The target is a MIP18 family-like domain-containing protein from Pseudomonadota.

Target sequence: MIRAEAMSEPENATVCDSIRDALRMIIDPELGRNIVDLGLIYDVSVEDGGIAHVTMTTTTKGCPASEYLKEAVRNCVWYVPGVEYAEVRLTYEPAWTPDMMAG

Starting antibody Fv, numbered sequentially along each chain: VH: DVQLVESGGGLVQPGGSRKLSCAASGFPFIYFDMHWVRQAPEKGLEWVAYIMFLLNKKYYADTVKGRFTISRDNPKNTLFLQMTSLRSEDTAMYYCARFHYPYTTYEGDGAVWGAGTTVTVSS VL: DIQLTQSPASLAVSLGQRVTISCRASESVTAKRKIFMQWYQQKPGQPPKLLIYAASNLASGVPARFSGSGSGTDFSLNIHPVEEDDIAMYFCQQTVKNPYTFGGGTKLEIK

In silico complex, binder last:
Amino acid sequence: MIRAEAMSEPENATVCDSIRDALRMIIDPELGRNIVDLGLIYDVSVEDGGIAHVTMTTTTKGCPASEYLKEAVRNCVWYVPGVEYAEVRLTYEPAWTPDMMAG
Amino acid sequence: DVQLVESGGGLVQPGGSRKLSCAASGFPFIYFDMHWVRQAPEKGLEWVAYIMFLLNKKYYADTVKGRFTISRDNPKNTLFLQMTSLRSEDTAMYYCARFHYPYTTYEGDGAVWGAGTTVTVSS
Amino acid sequence: DIQLTQSPASLAVSLGQRVTISCRASESVTAKRKIFMQWYQQKPGQPPKLLIYAASNLASGVPARFSGSGSGTDFSLNIHPVEEDDIAMYFCQQTVKNPYTFGGGTKLEIK
């Protein structure tokens, strides 16, 4: 019915796992890898009422592109089945380092 | 400055084809759903198609389904509308648009529309 | 498909008066506690300009004499006081369900 229908519903994953899976679709244009594998997603939780909380960072502090990425994350999470609201927090504590990347 | 600039319109015969382009600037294009909306002369607005930033999923109005294809080239910040099997009813000003959605919290963003490009289908 | 019925189709008012434009949706435009109803202004020869999003939120740079209200299926755009610059077409739009649709438009003139 709504734009959230554009994403398939995960069959056996928790809502938090579904959020992480969806966030892998967002690619950092500078590094060419998804933001989960880059280690840019510090935490994902969901509270009663379907309120998702995502804590994230960026590779470069304080640039205007960071706010656009934050909104891309919010829009992506808003599409996930089981999510009623998405609260996204941008932090640089700890500052991101390349060691945070998967693999 | 956030800007959308359409091109590729013109006169075309019925049954013909035309590919519209929309050049985007001033924002990170890859993070936005993009839309085509048309307006026939002296008529209202008709939504035509959009392509999501996620998975590049595409949606079409029934009036163009099977004849029009929306696509995007993210490295070039360009949106396309490939039109085929054109009919006189497709005559319109075609707008490229970025919509503002109720769940967006980013301040300073409104809807962004281009000035449009005209397609005229005439025998 | 969600039909949006605007009324009136046209009207002419004196400067300083109040205008109310109605938009009725054939089904609810609410999802996940958000209202997916927008209002646009379109002046002759120009693309549409967003006035109101989520039924009642004023878009950036839009004068406070514009306001929106409504819920469920019934929505209104209000202009008070009407100024010369408001001569335009006005459209409602739903983005809750594909295909997205617009109302048929309302032409506002100053008499």

All structures and binding outcomes here come from computer prediction, not measurement.

## Round 1: F32M, D33N and T104I

The heavy chain takes F32M and D33N in CDR-H1 and T104I in CDR-H3. F32 rests against target Y68, D33 forms a salt bridge with target R3, and T104 grazes target E71 and N75.

The variant ranks far worse, so the starting design remains the baseline. No reliable pose emerges. Removing an aromatic ring and a charge pair could both be costly, but their effects cannot be separated.

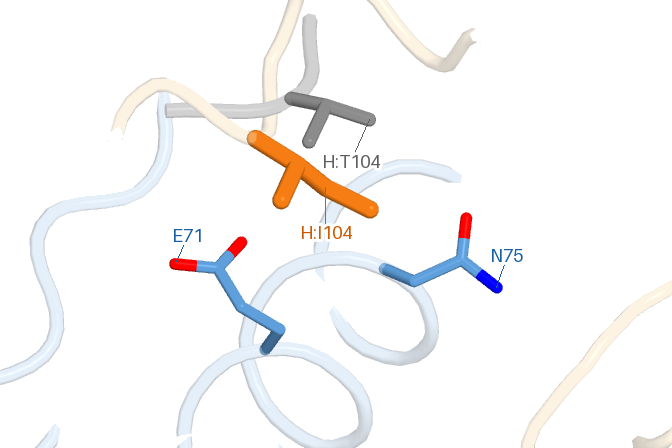
Heavy-chain T104I near target E71 and N75, with the old side chain gray, the new one orange and target residues blue. These views use one predicted model apiece and draw its polar contacts as dashes; the text goes by what most predictions agree on, which may be fewer bonds.

## Round 2: Y31N and F32Y

Heavy-chain Y31N replaces a ring lying against target I26, Y68, L69 and A72, while F32Y adds a hydroxyl to its neighbor on target Y68.

Predicted binding is reduced, and the baseline stands. The pose is again uncertain, though a small, polar asparagine would probably cover this hydrophobic patch poorly.

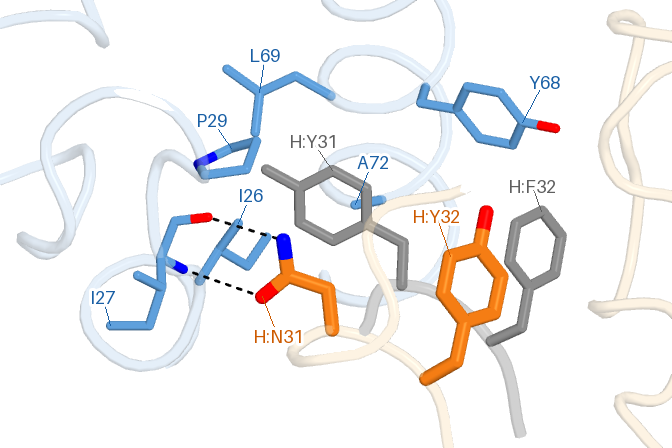
Heavy-chain Y31N and F32Y with target I26, Y68, L69 and A72.

## Round 3: L54I and F36W

Heavy-chain L54I alters a CDR-H2 residue touching target M25 and C76. Light-chain F36W enlarges a CDR-L1 ring that meets target W78.

The pair is predicted to be helpful and becomes the baseline. Heavy-chain I54 contacts target M25 and Y79, and light-chain W36 reaches target M1. Either nonpolar fit may outweigh the lost backbone hydrogen bond from heavy-chain T105 to target E71.

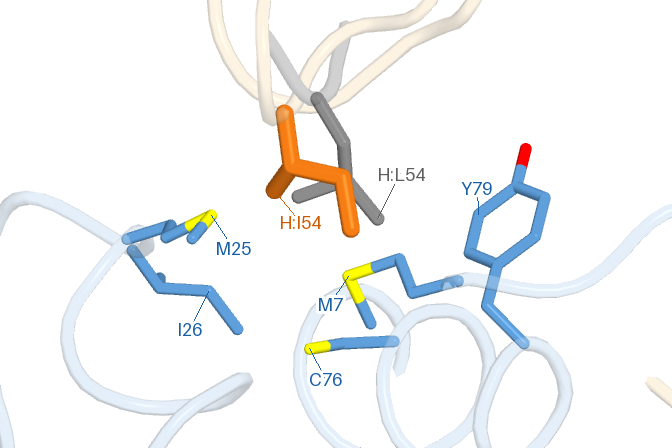
Heavy-chain L54I with target M25, C76 and Y79.

## Round 4: D33L and L55Y

Heavy-chain D33, now hydrogen-bonded to target Y79, takes D33L. Heavy-chain L55, against target M25, takes L55Y.

This design ranks worse and is dropped. L33 touches target Y79 but cannot hydrogen-bond, and Y55 moves onto target V80 and P81. The pose shifts, pulling heavy-chain Y31 and F32 off target L69 and Y68, respectively, which may outweigh the new contacts.

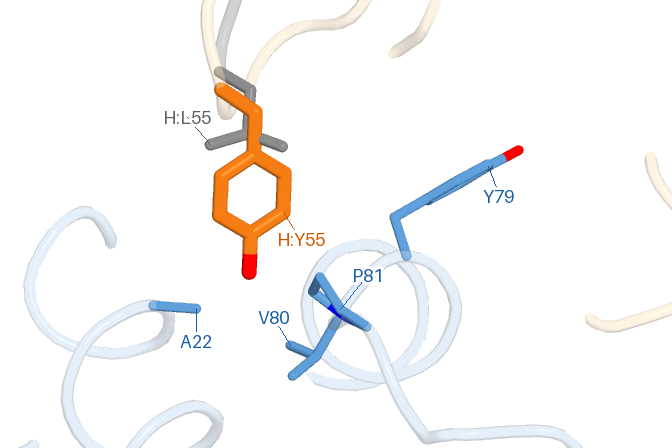
Heavy-chain L55Y near target Y79, V80 and P81, with the old binder overlaid on the new pose.

## Round 5: L55G and H100P

Heavy-chain L55G removes the side chain touching target M25. Heavy-chain H100P changes a CDR-H3 residue with no stable target contact.

The combination is predicted to be harmful and is discarded. Neither new residue engages the target, and heavy-chain F53 leaves target A72 and N75 as the pose moves. Proline may distort CDR-H3, but neither mutation is tested alone.

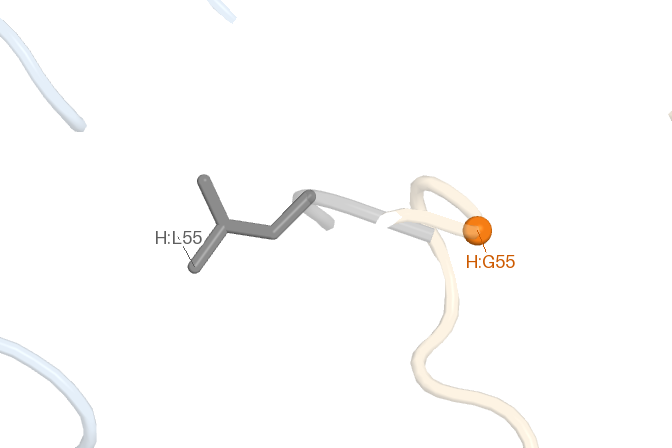
Heavy-chain L55G, with the old binder overlaid on the new pose and no target residue close enough to draw.

## Round 6: I30M and I54V

Heavy-chain I30M changes a residue that only brushes target I27 and P29. Heavy-chain I54V shortens one resting on target M25 and Y79.

Predicted binding is improved, and both mutations are kept. M30 settles against target I27, while V54 retains its partners and adds target C76. Flexible methionine may reach the target loop more easily, and compact valine may sit closer to the helices.

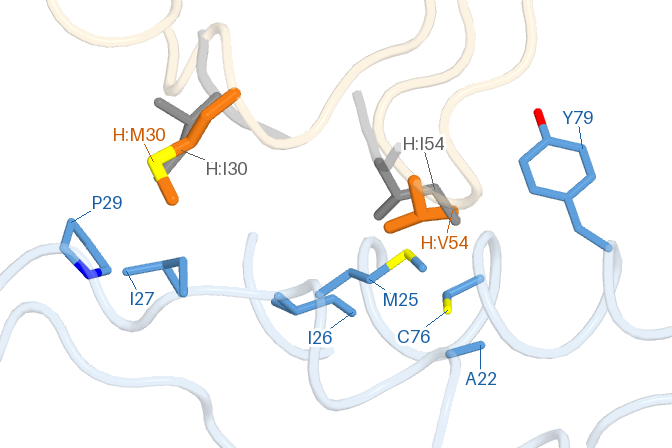
Heavy-chain I54V and I30M with target M25, I27, P29, C76 and Y79.

## Round 7: F27M and R33D

Heavy-chain F27M removes a ring from target Y68. Light-chain R33D reverses the charge of a residue lying across the target's strand residues I51 and Y85.

The result ranks worse, leaving the baseline in place. Both positions lose contact, and heavy-chain D109 loses its hydrogen bond to target Y68. Aspartate probably lacks arginine's reach and may be repelled by nearby target E84.

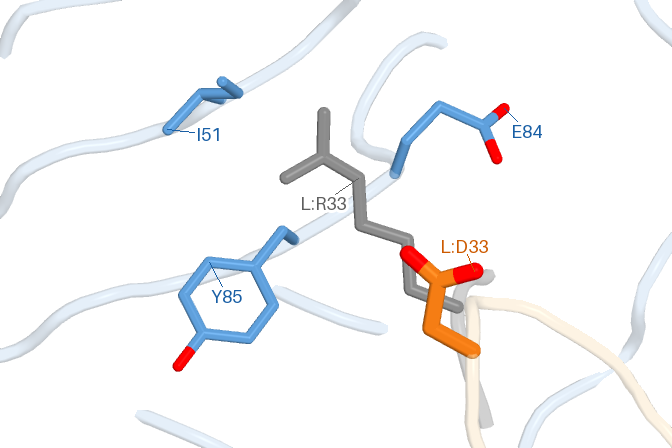
Light-chain R33D with target I51, E84 and Y85.

## Round 8: L55G and Y106N

Heavy-chain L55G again strips the side chain from target M25. It comes with heavy-chain Y106N, where the tyrosine covers target E67, Y68 and E71.

Predicted binding is reduced, and neither is adopted. Both new residues lose hold of the target, the pose shifts, and heavy-chain Y31 leaves target I26. Giving up two contacts with little in return is a plausible cause.

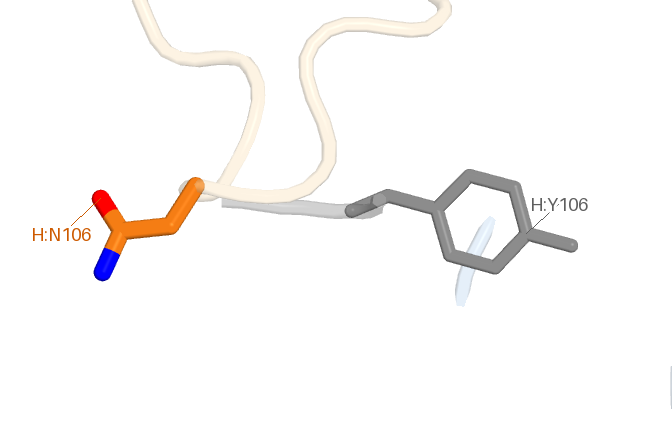
Heavy-chain Y106N, with the old binder overlaid on the new pose and no target residue near enough to show.

## Round 9: G26F and F32W

Heavy-chain G26F and F32W add bulk around target Y68, which G26 skims and F32 leans on.

The mutations are predicted to be very harmful, and the baseline stays. Neither ring finds a lasting contact, and the hydrogen bond from heavy-chain D109 to target Y68 disappears. Extra bulk or the loss of a flexible glycine may reshape CDR-H1.

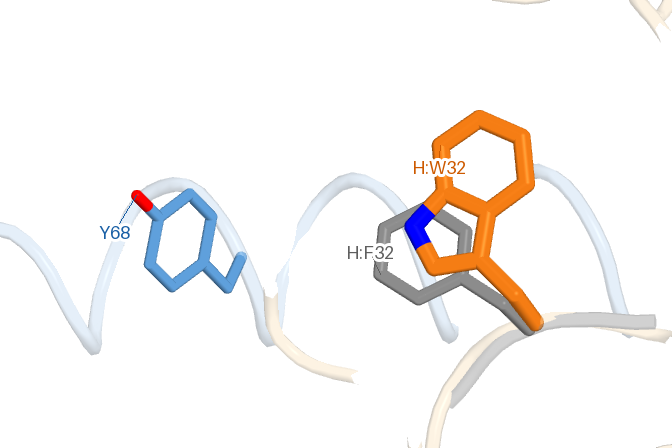
Heavy-chain F32W beside target Y68.

## Round 10: L55M, Y106S and G108L

The heavy chain takes L55M, Y106S and G108L. L55 touches target M25, Y106 spans target E67, Y68 and E71, and G108 has no consistent partner.

The trio ranks better and forms the new baseline. M55 extends over target M25, Y79 and V80. S106 keeps only target E71, while L108 takes over E67 and Y68, apparently replacing the tyrosine's coverage. Heavy-chain D109 loses its hydrogen bond to target Y68 and sits against the like-charged target E71.

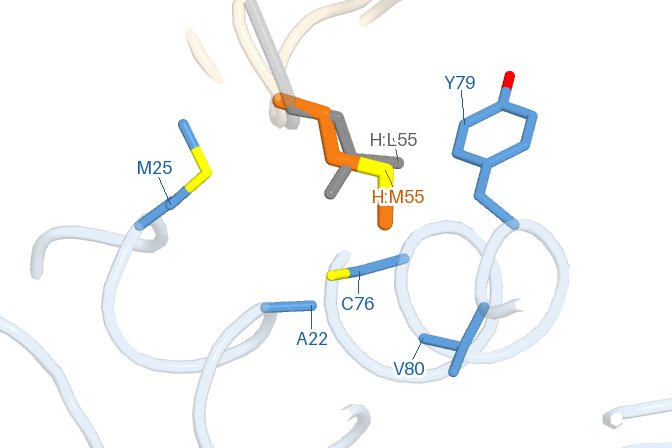
Heavy-chain L55M with target M25, Y79 and V80.

## Round 11: Y31F and F53L

Heavy-chain Y31F removes the hydroxyl from a residue that sits in its hydrophobic patch and hydrogen-bonds to the backbone of target I27. Heavy-chain F53L replaces a ring contacting target I26, A72, N75, C76 and Y79.

Predicted binding is sharply reduced, so the pair is dropped. F31 stays on the patch without the hydrogen bond, and L53 merely grazes target I26. Both losses may contribute.

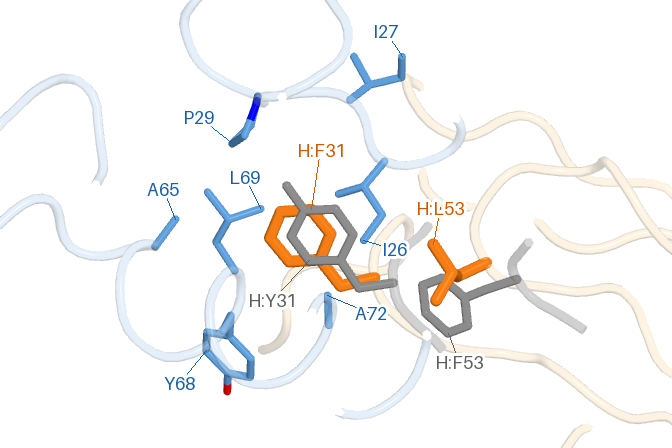
Heavy-chain Y31F and F53L with target I26, I27, Y68, L69 and A72.

## Round 12: D33F and K32E

Heavy-chain D33F replaces a hydrogen-bond partner of target Y79. Light-chain K32E changes a lysine that lies on target W78 and hydrogen-bonds to the backbone of target W78 and V83.

The design ranks far worse and is not kept. Its pose is too uncertain to interpret, but glutamate cannot donate hydrogen bonds to backbone carbonyls and would probably face the negative target E84.

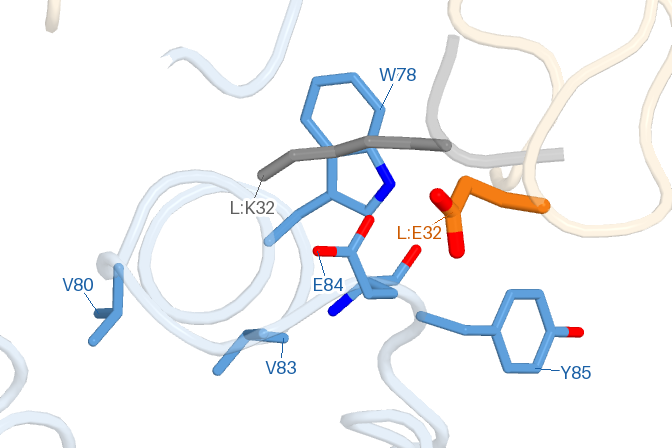
Light-chain K32E with target W78, V83 and E84.

## Round 13: M55G and D109N

Heavy-chain M55G removes a side chain touching target M25, Y79 and V80. Heavy-chain D109N neutralizes the charge beside target E71.

Together they are predicted to be helpful, and both enter the baseline. N109 hydrogen-bonds to target E71 and N75, likely turning repulsion into attraction. G55 makes no lasting contact, but heavy-chain M52 and F53 now meet target M25, and heavy-chain Y50 reaches target I2. Glycine at 55 is evidently tolerable in this setting, despite rounds 5 and 8.

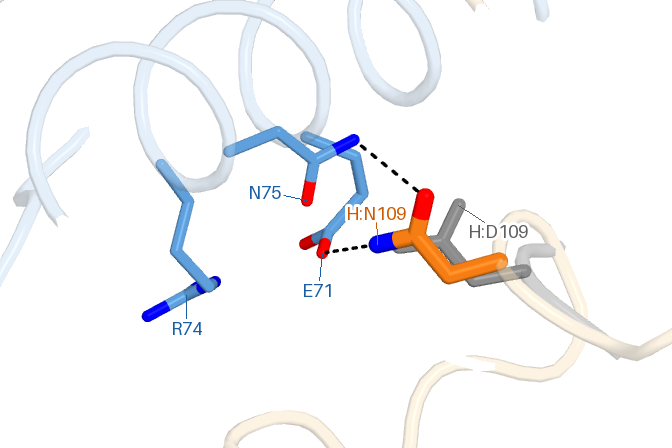
Heavy-chain D109N with target E71, R74 and N75.

## Round 14: Y103R and N109K

Heavy-chain Y103R replaces a ring set among target R74, N75, W78 and Y79. Heavy-chain N109K replaces the amide bonded to target E71 and N75.

Predicted binding is greatly reduced, and the baseline holds. R103 hydrogen-bonds to target N75 and Y79, but K109 finds no partner, and the shifted pose loses contacts with target I2. A short amide seems to fit position 109 better than a long positive side chain.

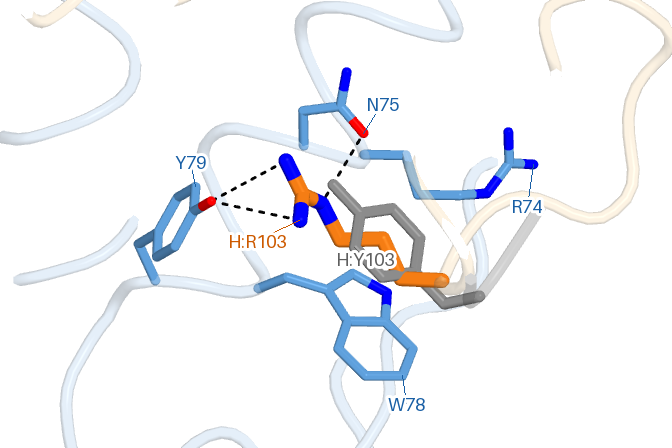
Heavy-chain Y103R with target R74, N75, W78 and Y79.

## Round 15: M52Q and A31V

Heavy-chain M52Q makes a contact with target R3 and M25 more polar. Light-chain A31V enlarges a residue against target M1.

This pair ranks worse and is set aside. Heavy-chain Q52 only skims target M25, and light-chain V31 brushes target W78 instead of M1. The pose shifts and contacts with target M1 and I2 are lost, suggesting a disturbed fit around the N-terminus.

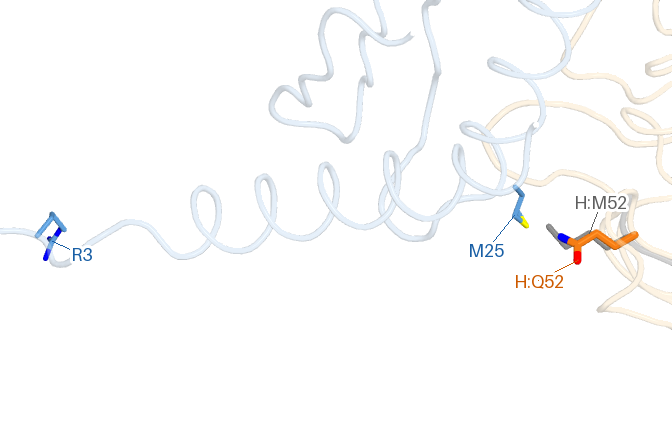
Heavy-chain M52Q with target R3 and M25.

## Round 16: Y101N, S106T and A31K

Heavy-chain Y101N and S106T change residues touching target N75 and E71, respectively. Light-chain A31K lengthens the residue beside target M1.

The set is predicted to be harmful and is not retained. Heavy-chain N101 hydrogen-bonds to target N75 and T106 stays on target E71, but light-chain K31 loses contact. The same target M1 and I2 contacts vanish as in round 15, hinting that light-chain position 31 needs to stay small.

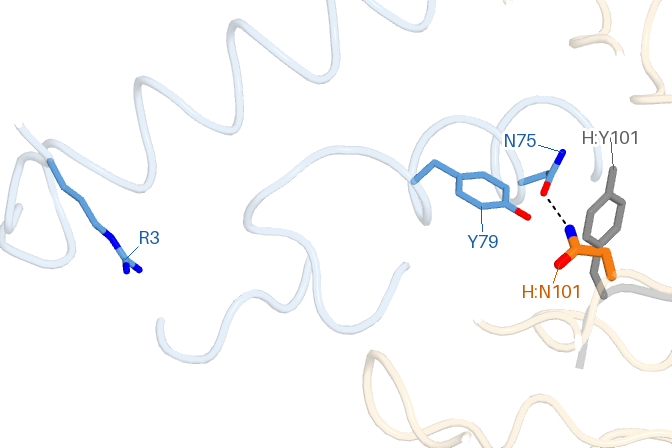
Heavy-chain Y101N with target R3, N75 and Y79.

## Round 17: P28F and W36F

Heavy-chain P28F changes a proline on target Y68. Light-chain W36F restores the original ring in place of a tryptophan touching target M1.

Predicted binding is essentially unchanged, and the baseline is kept. Heavy-chain F28 adds target P29 and A65, and light-chain F36 adds target W78. Losses at target M25 and E71 may offset these gains.

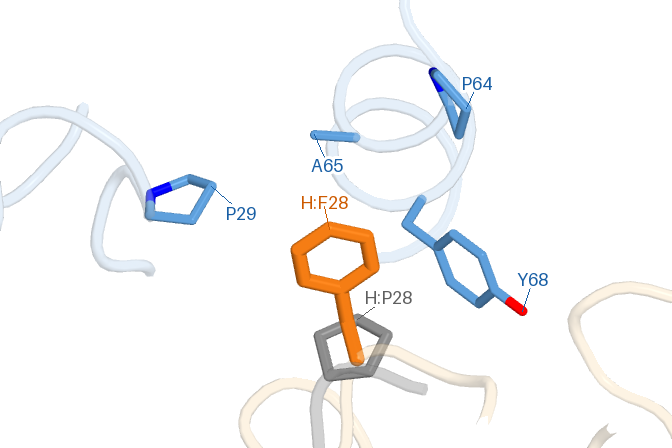
Heavy-chain P28F with target P29, A65 and Y68.

## What the predictions favor

The best design comes from round 13 and ranks far better than the start, with a confidently predicted interface. It carries heavy-chain I30M, L54V, L55G, Y106S, G108L and D109N, plus light-chain F36W.

Final sequence: VH: DVQLVESGGGLVQPGGSRKLSCAASGFPFMYFDMHWVRQAPEKGLEWVAYIMFVGNKKYYADTVKGRFTISRDNPKNTLFLQMTSLRSEDTAMYYCARFHYPYTTSELNGAVWGAGTTVTVSS VL: DIQLTQSPASLAVSLGQRVTISCRASESVTAKRKIWMQWYQQKPGQPPKLLIYAASNLASGVPARFSGSGSGTDFSLNIHPVEEDDIAMYFCQQTVKNPYTFGGGTKLEIK

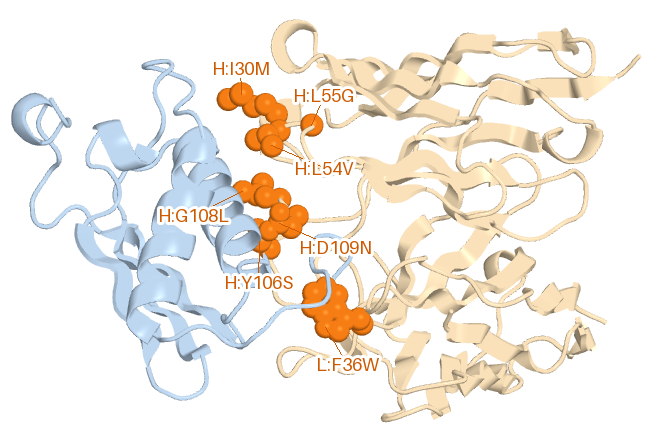
The final complex, with the target pale blue, the binder pale orange and side chains that differ from the start as orange spheres.

Because mutations come in groups, preferences at single positions are inferences. The predictions favor hydrophobic coverage of target M25 to P29 and Y68: aromatics at heavy-chain 27, 31, 32 and 53, methionine at 30 and 52, and compact valine at 54. Tyrosine at heavy-chain 31 also bonds to the target backbone.

Along the target helix from E67 to Y79, they favor tyrosine at heavy-chain 103, leucine at 108 paired with serine at 106, and a neutral amide at 109. Heavy-chain D33 supplies a salt bridge to target R3. Light-chain K32 and R33 provide long, positive side chains near target W78, E84 and Y85, while a small light-chain A31 leaves room for target M1.

The changes to avoid are charge at heavy-chain 109, acids at light-chain 32 and 33, loss of heavy-chain D33 or the central aromatics, and added bulk at heavy-chain 26 and 32 or light-chain 31.